The target is a PAS domain-containing protein from Sneathiella, possibly just one domain of it. Its binding site combines a hydrophobic patch, a helical stretch bearing a tryptophan, and several arginines. All structures and binding effects here are predictions from evaluating computer-modelled interfaces, and none is measured.

Target sequence: MSTNLIYMRKVEEQKRSDNFRKVVRESVTSADDFKTDTVRALYCWWAEFQPDLPLRDDFDISRHWKLAPSLYLVEVLGPGRYRNRLNGETVVDIVGTSLRGHEITPQDPLPEMRLLSDYLDTLVAGRTARRCSGVADVFGKEYLSFETVDCPLVDETGEIRFIIGAMSLLR

Starting minibinder, 73 residues: MSKKEKIAKELFEKMAEIEKENPGENNGKIAVNMRNYAGEYLDEDGEEELTVEDMLEFLDPEEREEFLKILSR

Co-folded model of the target and the binder:
Amino acid sequence: MSTNLIYMRKVEEQKRSDNFRKVVRESVTSADDFKTDTVRALYCWWAEFQPDLPLRDDFDISRHWKLAPSLYLVEVLGPGRYRNRLNGETVVDIVGTSLRGHEITPQDPLPEMRLLSDYLDTLVAGRTARRCSGVADVFGKEYLSFETVDCPLVDETGEIRFIIGAMSLLR
Amino acid sequence: MSKKEKIAKELFEKMAEIEKENPGENNGKIAVNMRNYAGEYLDEDGEEELTVEDMLEFLDPEEREEFLKILSR
Repeated sequence: MSTNLIYMRKVEEQKRSDNFRKVVRESVTSADDFKTDTVRALYCWWAEFQPDLPLRDDFDISRHWKLAPSLYLVEVLGPGRYRNRLNGETVVDIVGTSLRGHEITPQDPLPEMRLLSDYLDTLVAGRTARRCSGVADVFGKEYLSFETVDCPLVDETGEIRFIIGAMSLLR
Repeated sequence: MSKKEKIAKELFEKMAEIEKENPGENNGKIAVNMRNYAGEYLDEDGEEELTVEDMLEFLDPEEREEFLKILSR
């Protein structure tokens, strides 16, 4: 059993209590997998460190200032346990609410949050970036396609302590 | 000067540089989100923020005027 099982996670098709539908989480093979300049730009920054993982402090917001409204940051608290630290305004607009300070746990009453916990565990164990895509109901008016990238960041000991991501609507 | 004040001044200098070099971008939204990101470096258990009021307090009058102008873009 190997890293192939991580990359073969099935398409996630489930009823959700939030405004997301048709959520798919998948392996990234190249920057060309991304449909938006914003999400691709974060991935490209992260990918330049390979085979190493960047430190949180390796990301300089002033050099990536166009990404700022689209960024989110997640802290790793332990197995299955994560905390939203920051959600840019574009992320809040798409998600429909701010999850700043919210803990993601494997015991969350919402099934989509339990699946998110499992997914983040898989990302951390795989030590690699992952793409998410789907459809979101933005402002209650229409469903728009979106994508994300989730990129692990390490501390000085090499342990993954943060996940930086970007979210954008497909135009 | 405090860590918070140092970050506020450095952030303003970056915002002003961006505004000067990229007129007509969505710089107000960008600036707000950069401020929020920079505030994560003040975090002792995620309770401290870098607010608009902090920026106004730490910036001199000419800097405040430019800061508010950028935010309105």

The binder engages mainly through helix 2, with help from helix 1 and loops. Each variant is built on and compared with the baseline, the best design so far.

## Variant 1: I30→L and E40→R

With I30→L and E40→R, the design is predicted to bind much worse. In the baseline, binder I30 rests on target W65 and P69, while binder E40 forms salt bridges with target R56 and R85. The variant cannot be placed reliably, so its contacts are unknown. Putting arginine among arginines is a plausible problem, though the leucine may contribute too. Both mutations are dropped.

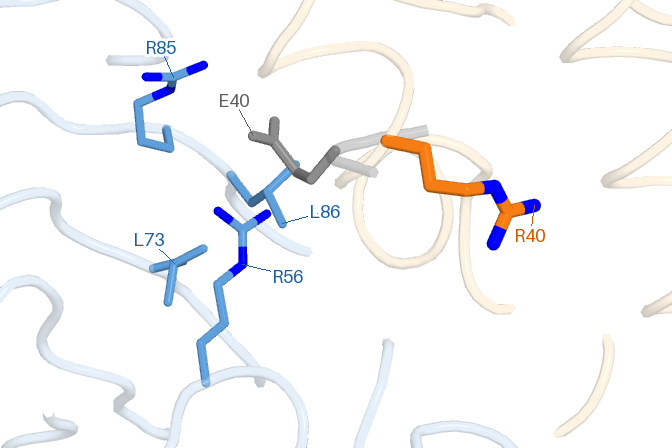
E40→R near target R56, L73, R85 and L86, with the old side chain gray, the new one orange and target residues blue. The close-ups each come from a single predicted structure, whose polar contacts are dashed; the discussion ignores those that don't recur across predictions.

## Variant 2: N36→G and D43→E

The pair N36→G and D43→E is predicted to bind better. Binder D43, in a loop, pairs with target R85, and the longer glutamate reaches target R100 as well. Binder position 36, in helix 2, only grazes target L86 before and after. The extra salt bridge could explain the gain, but neither mutation is tested alone. Both enter the baseline.

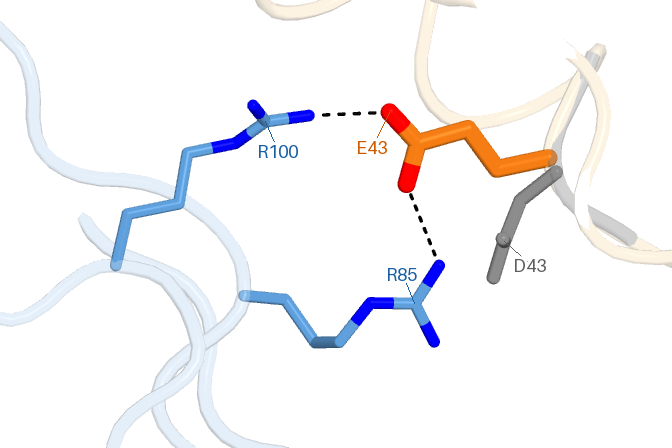
D43→E with target R85 and R100.

## Variant 3: Y37→M

Y37→M gives a design predicted to bind much worse, and it is discarded. From helix 2, binder Y37 fits against the target's hydrophobic patch of F59, I61, L71, L86 and I164. With methionine, no convincing binding arrangement emerges. Hydrophobicity alone seems insufficient: a thin, flexible chain probably cannot fill the space as a ring does.

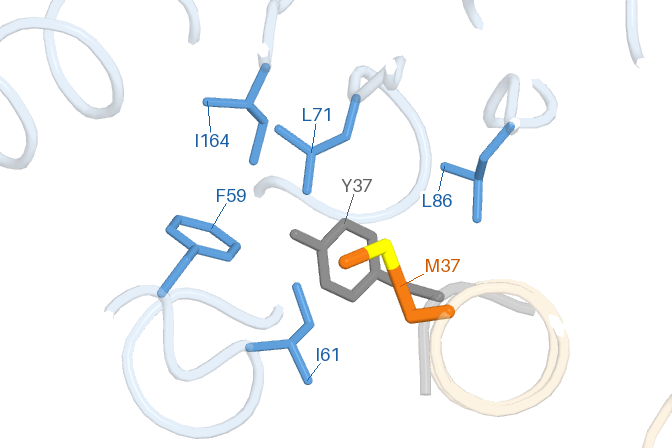
Y37→M among target F59, I61, L71, L86 and I164.

## Variant 4: E49→K

Carrying E49→K, the binder is predicted to bind better. This is surprising, since the loop glutamate formed a salt bridge with target R100, and the lysine sits near the like charges of target R85 and R100. Binder E43 also loses both its salt bridges.

In exchange, binder E40 gains packing against target L73, and binder E47 makes a backbone hydrogen bond to target R100. The loop may settle into a better overall fit, although the lysine's own contacts don't explain the gain. K49 is carried forward.

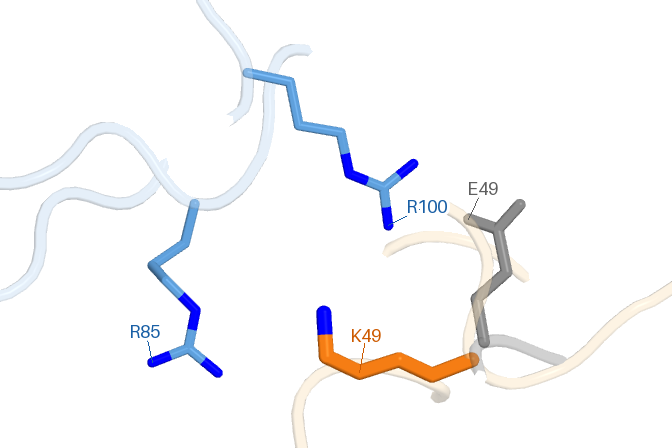
E49→K beside target R85 and R100.

## Variant 5: N33→A and K49→E

Combining N33→A with K49→E yields a variant predicted to bind much worse. Binder N33, in helix 2, touches target A68 and P69 and hydrogen-bonds to both the backbone and side chain of target E89. Alanine's side chain cannot make those bonds, and K49→E undoes the previous gain. The modelled complex is too uncertain to apportion blame, and the baseline stands.

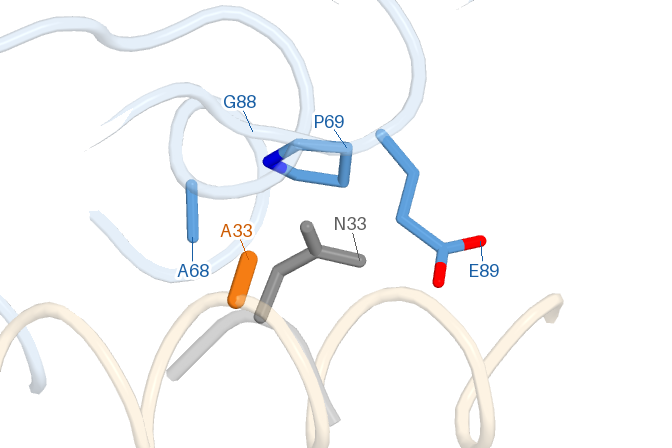
N33→A with target A68, P69, G88 and E89.

## Variant 6: I30→L and E40→R

On the current baseline, the I30→L and E40→R variant is again predicted to bind much worse. Binder I30 here contacts target W65, and binder E40 bridges target R85 and R100 while lying against L73 and L86. No dependable placement is found for the variant. Charge repulsion remains a reasonable suspicion, and neither mutation is kept.

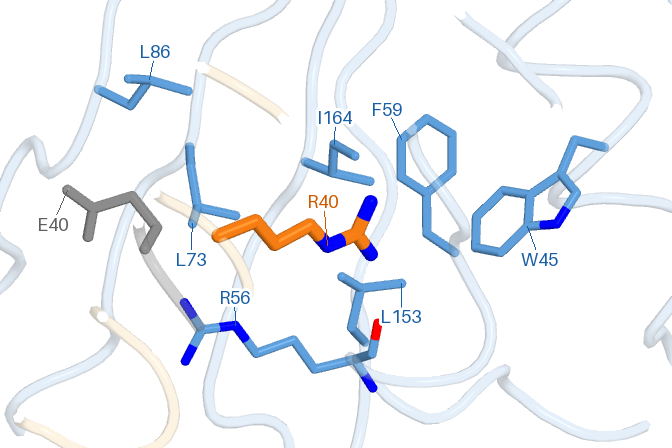
E40→R, overlaid on the baseline's pose, with target residues including R56, F59, L73 and L86.

## Variant 7: I30→L and K49→E

When I30→L is paired with K49→E, the design is predicted to bind much worse. Leucine moves the branch point of the side chain that meets target W65, and glutamate replaces the binder's lysine near target R85 and R100. The new contacts are unresolved. The drop seems large for the reversal alone, hinting that isoleucine's shape matters. The baseline keeps I30 and K49.

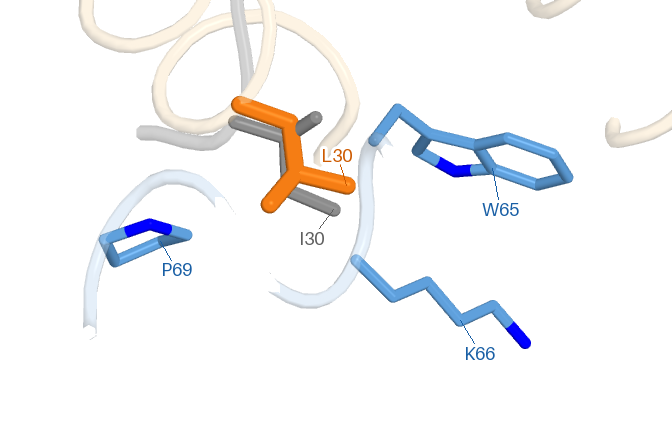
I30→L next to target W65, K66 and P69.

## Variant 8: N33→A

With N33→A alone, the binder is predicted to bind much worse. Alanine retains contact with target A68 but loses P69 and E89, including both hydrogen bonds. Elsewhere, binder K29 trades its hydrogen bond to target T90 for a salt bridge with D93, and binder Y37 loses touch with target L71. The asparagine appears to hold helix 2 in register, and it stays.

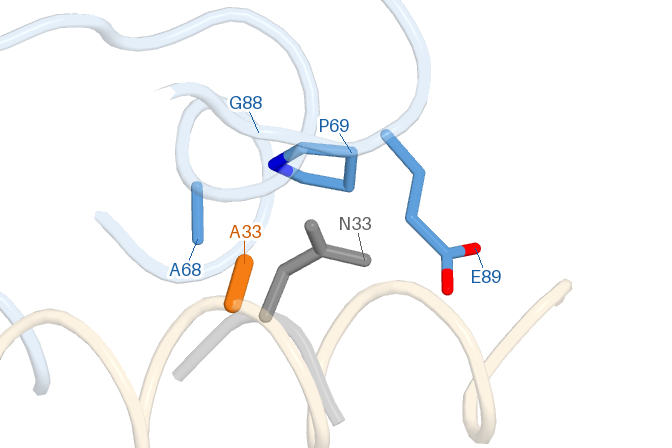
N33→A facing target A68, P69, G88 and E89.

## Variant 9: K14→R and I18→F

Two helix 1 mutations, K14→R and I18→F, produce a design predicted to bind much worse. In the baseline, binder K14 lies against target S62 and binder I18 against target W65. Both replacements are bulkier and might crowd this edge, but there is no trustworthy model of the complex to confirm that. Neither is adopted.

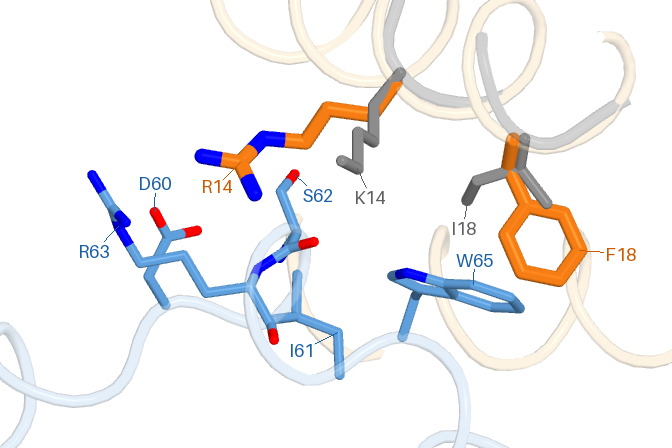
K14→R and I18→F, overlaid on the baseline's pose, near target D60, I61, S62, R63 and W65.

## Variant 10: M34→E and K49→H

The variant with M34→E and K49→H is predicted to bind much worse and is set aside. Binder M34, in helix 2, nestles against target I61 and W65, where a carboxylate would probably shed water without finding a partner. Histidine also removes most of the charge at binder position 49. How the variant docks is unclear, and either mutation could contribute.

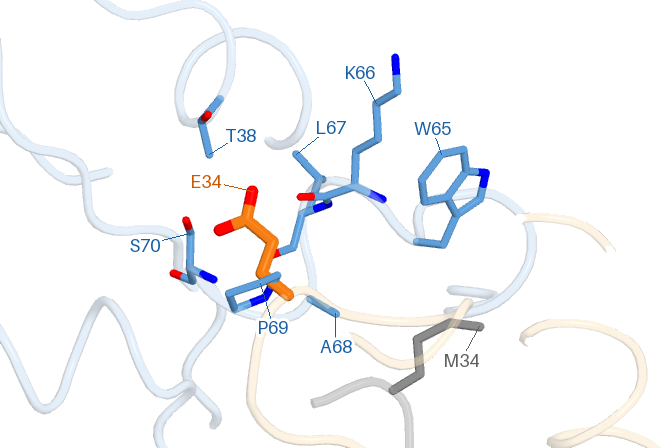
M34→E, superimposed on the baseline's pose, with target residues including W65, K66, A68 and P69.

## Variant 11: K29→N and E40→Y

After K29→N and E40→Y, the design is predicted to bind much worse. Binder K29 runs along target P69 and E89 and hydrogen-bonds to T90, a reach that asparagine probably lacks. Tyrosine cannot reproduce binder E40's salt bridges with target R85 and R100. With no reliable placement, both explanations remain open, and the baseline is unchanged.

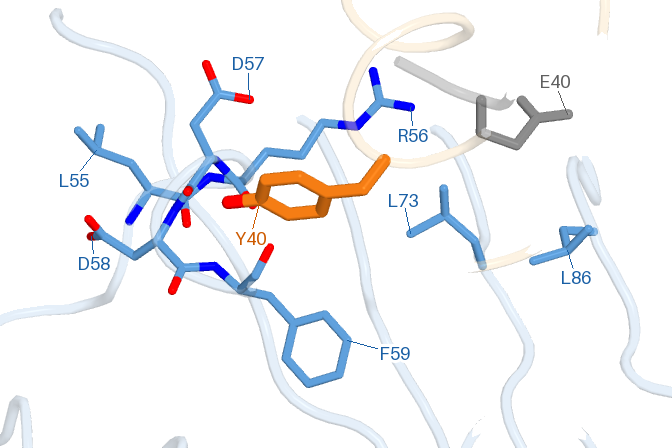
E40→Y, laid onto the baseline's pose, with target residues including R56, D57, F59, L73 and L86.

## Variant 12: N33→Q and Y37→F

Together, N33→Q and Y37→F give a binder predicted to bind worse. Binder F37 keeps the tyrosine's hydrophobic partners. Binder Q33 still bonds to the backbone of target E89 and now touches G88, but loses the bond to the E89 side chain. Binder K29 also loses target P69 and T90. These shifts suggest that the longer amide fits less well, and the pair is rejected.

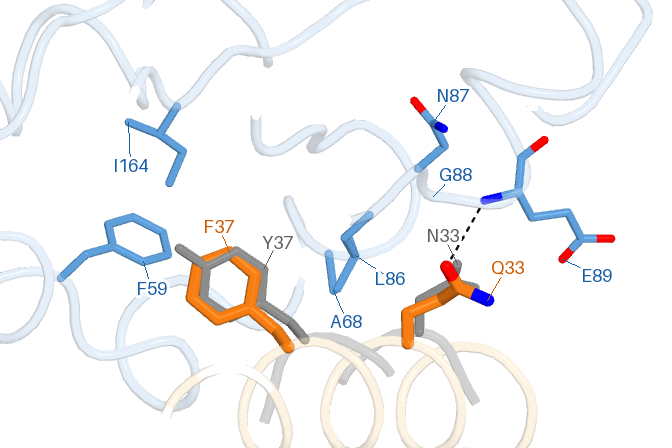
Y37→F and N33→Q with target residues including F59, A68, L86, E89 and I164.

## Variant 13: N33→K and Y41→F

A design bearing N33→K and Y41→F is predicted to bind much worse. Lysine replaces the compact amide that bonds to target E89. Phenylalanine lacks the hydroxyl with which binder Y41, in helix 2, presumably bonds to the backbone of target F59. Either loss could matter, but the variant's position on the target is uncertain. The baseline holds.

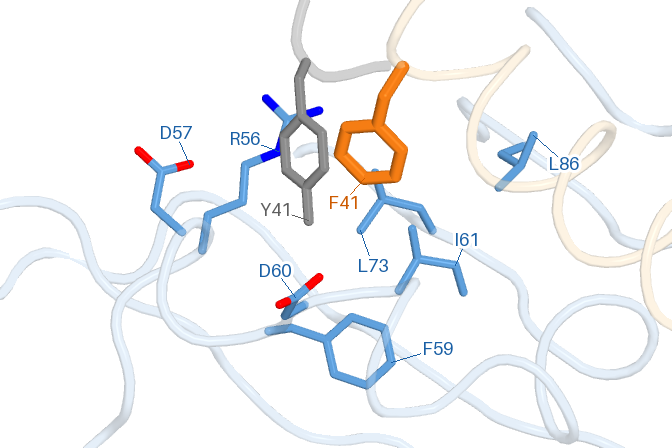
Y41→F, overlaid on the baseline's pose, with target residues including R56, D57 and F59.

## Variant 14: N26→L and Y37→F

With N26→L and Y37→F, the design is predicted to bind better. Binder N26, in a loop, had no consistent target contact, whereas leucine leans on target W65. Binder F37 preserves the contacts with the hydrophobic patch. Binder I18 and M34 also pick up target S62, and binder I30 regains target P69.

Extra nonpolar cover for the tryptophan is a likely contributor, although neither mutation is isolated. The result also suggests that glutamine was the trouble in variant 12. Both mutations join the baseline.

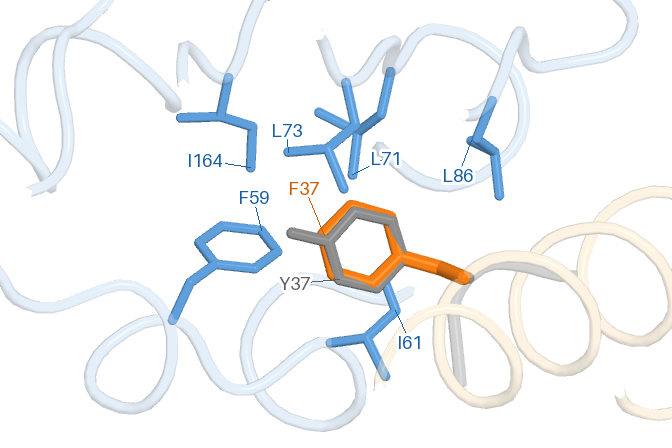
Y37→F among target F59, I61, L71, L73, L86 and I164.

## Variant 15: I30→K

The I30→K variant is predicted to bind much worse. Lysine retains the contacts with target W65 and P69 and adds target K66, so lost partners don't explain the result. More likely, a positive charge is costly against nonpolar rings and beside another lysine. The binder keeps I30.

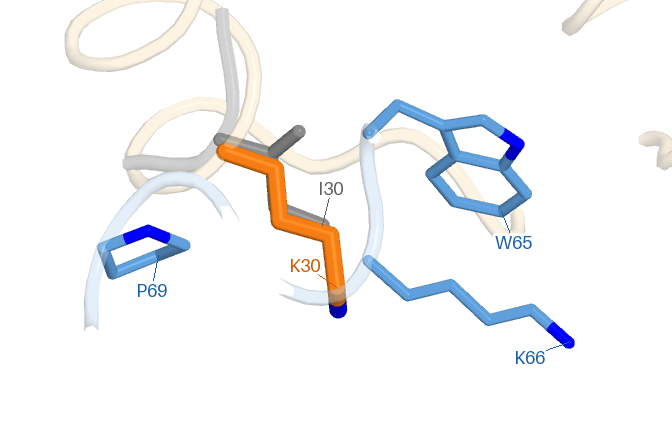
I30→K with target W65, K66 and P69.

## What the predictions favor

The best design is variant 14, which carries N26→L, N36→G, Y37→F, D43→E and E49→K and is predicted to bind much better than the starting binder.

Final sequence: MSKKEKIAKELFEKMAEIEKENPGELNGKIAVNMRGFAGEYLEEDGEEKLTVEDMLEFLDPEEREEFLKILSR

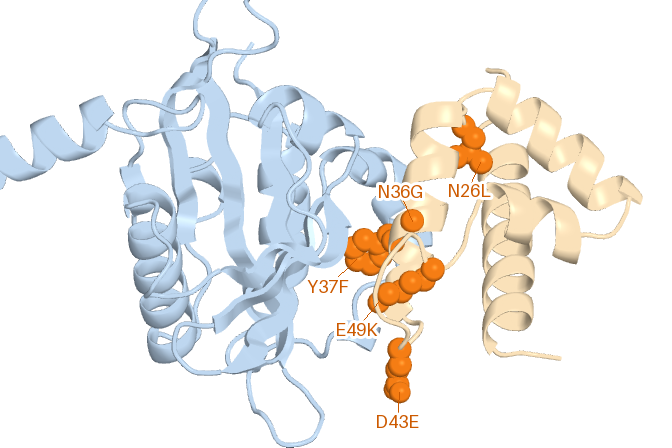
The final complex, with the target pale blue, the binder pale orange and side chains that differ from the start as orange spheres.

The predictions favor an interface centered on binder helix 2, and single mutations give the firmest lessons. Position 37 wants an aromatic ring against the target's hydrophobic patch, position 33 an asparagine that bonds to target E89, and position 30 a nonpolar side chain, with isoleucine the best seen. Avoid methionine, alanine and lysine at those respective positions. At binder loop position 49, lysine is favored over glutamate despite the nearby target arginines, so local charge pairing is an incomplete guide.

Paired mutations support more tentative advice. Surround target W65 with nonpolar binder residues such as I18, L26 and M34. Keep binder E40 acidic for target R85 and R100, and preserve the hydrogen bonds from binder K29 and Y41. The predictions argue against adding charge at binder position 34, placing arginine or tyrosine at 40, or enlarging positions 14 and 18 together.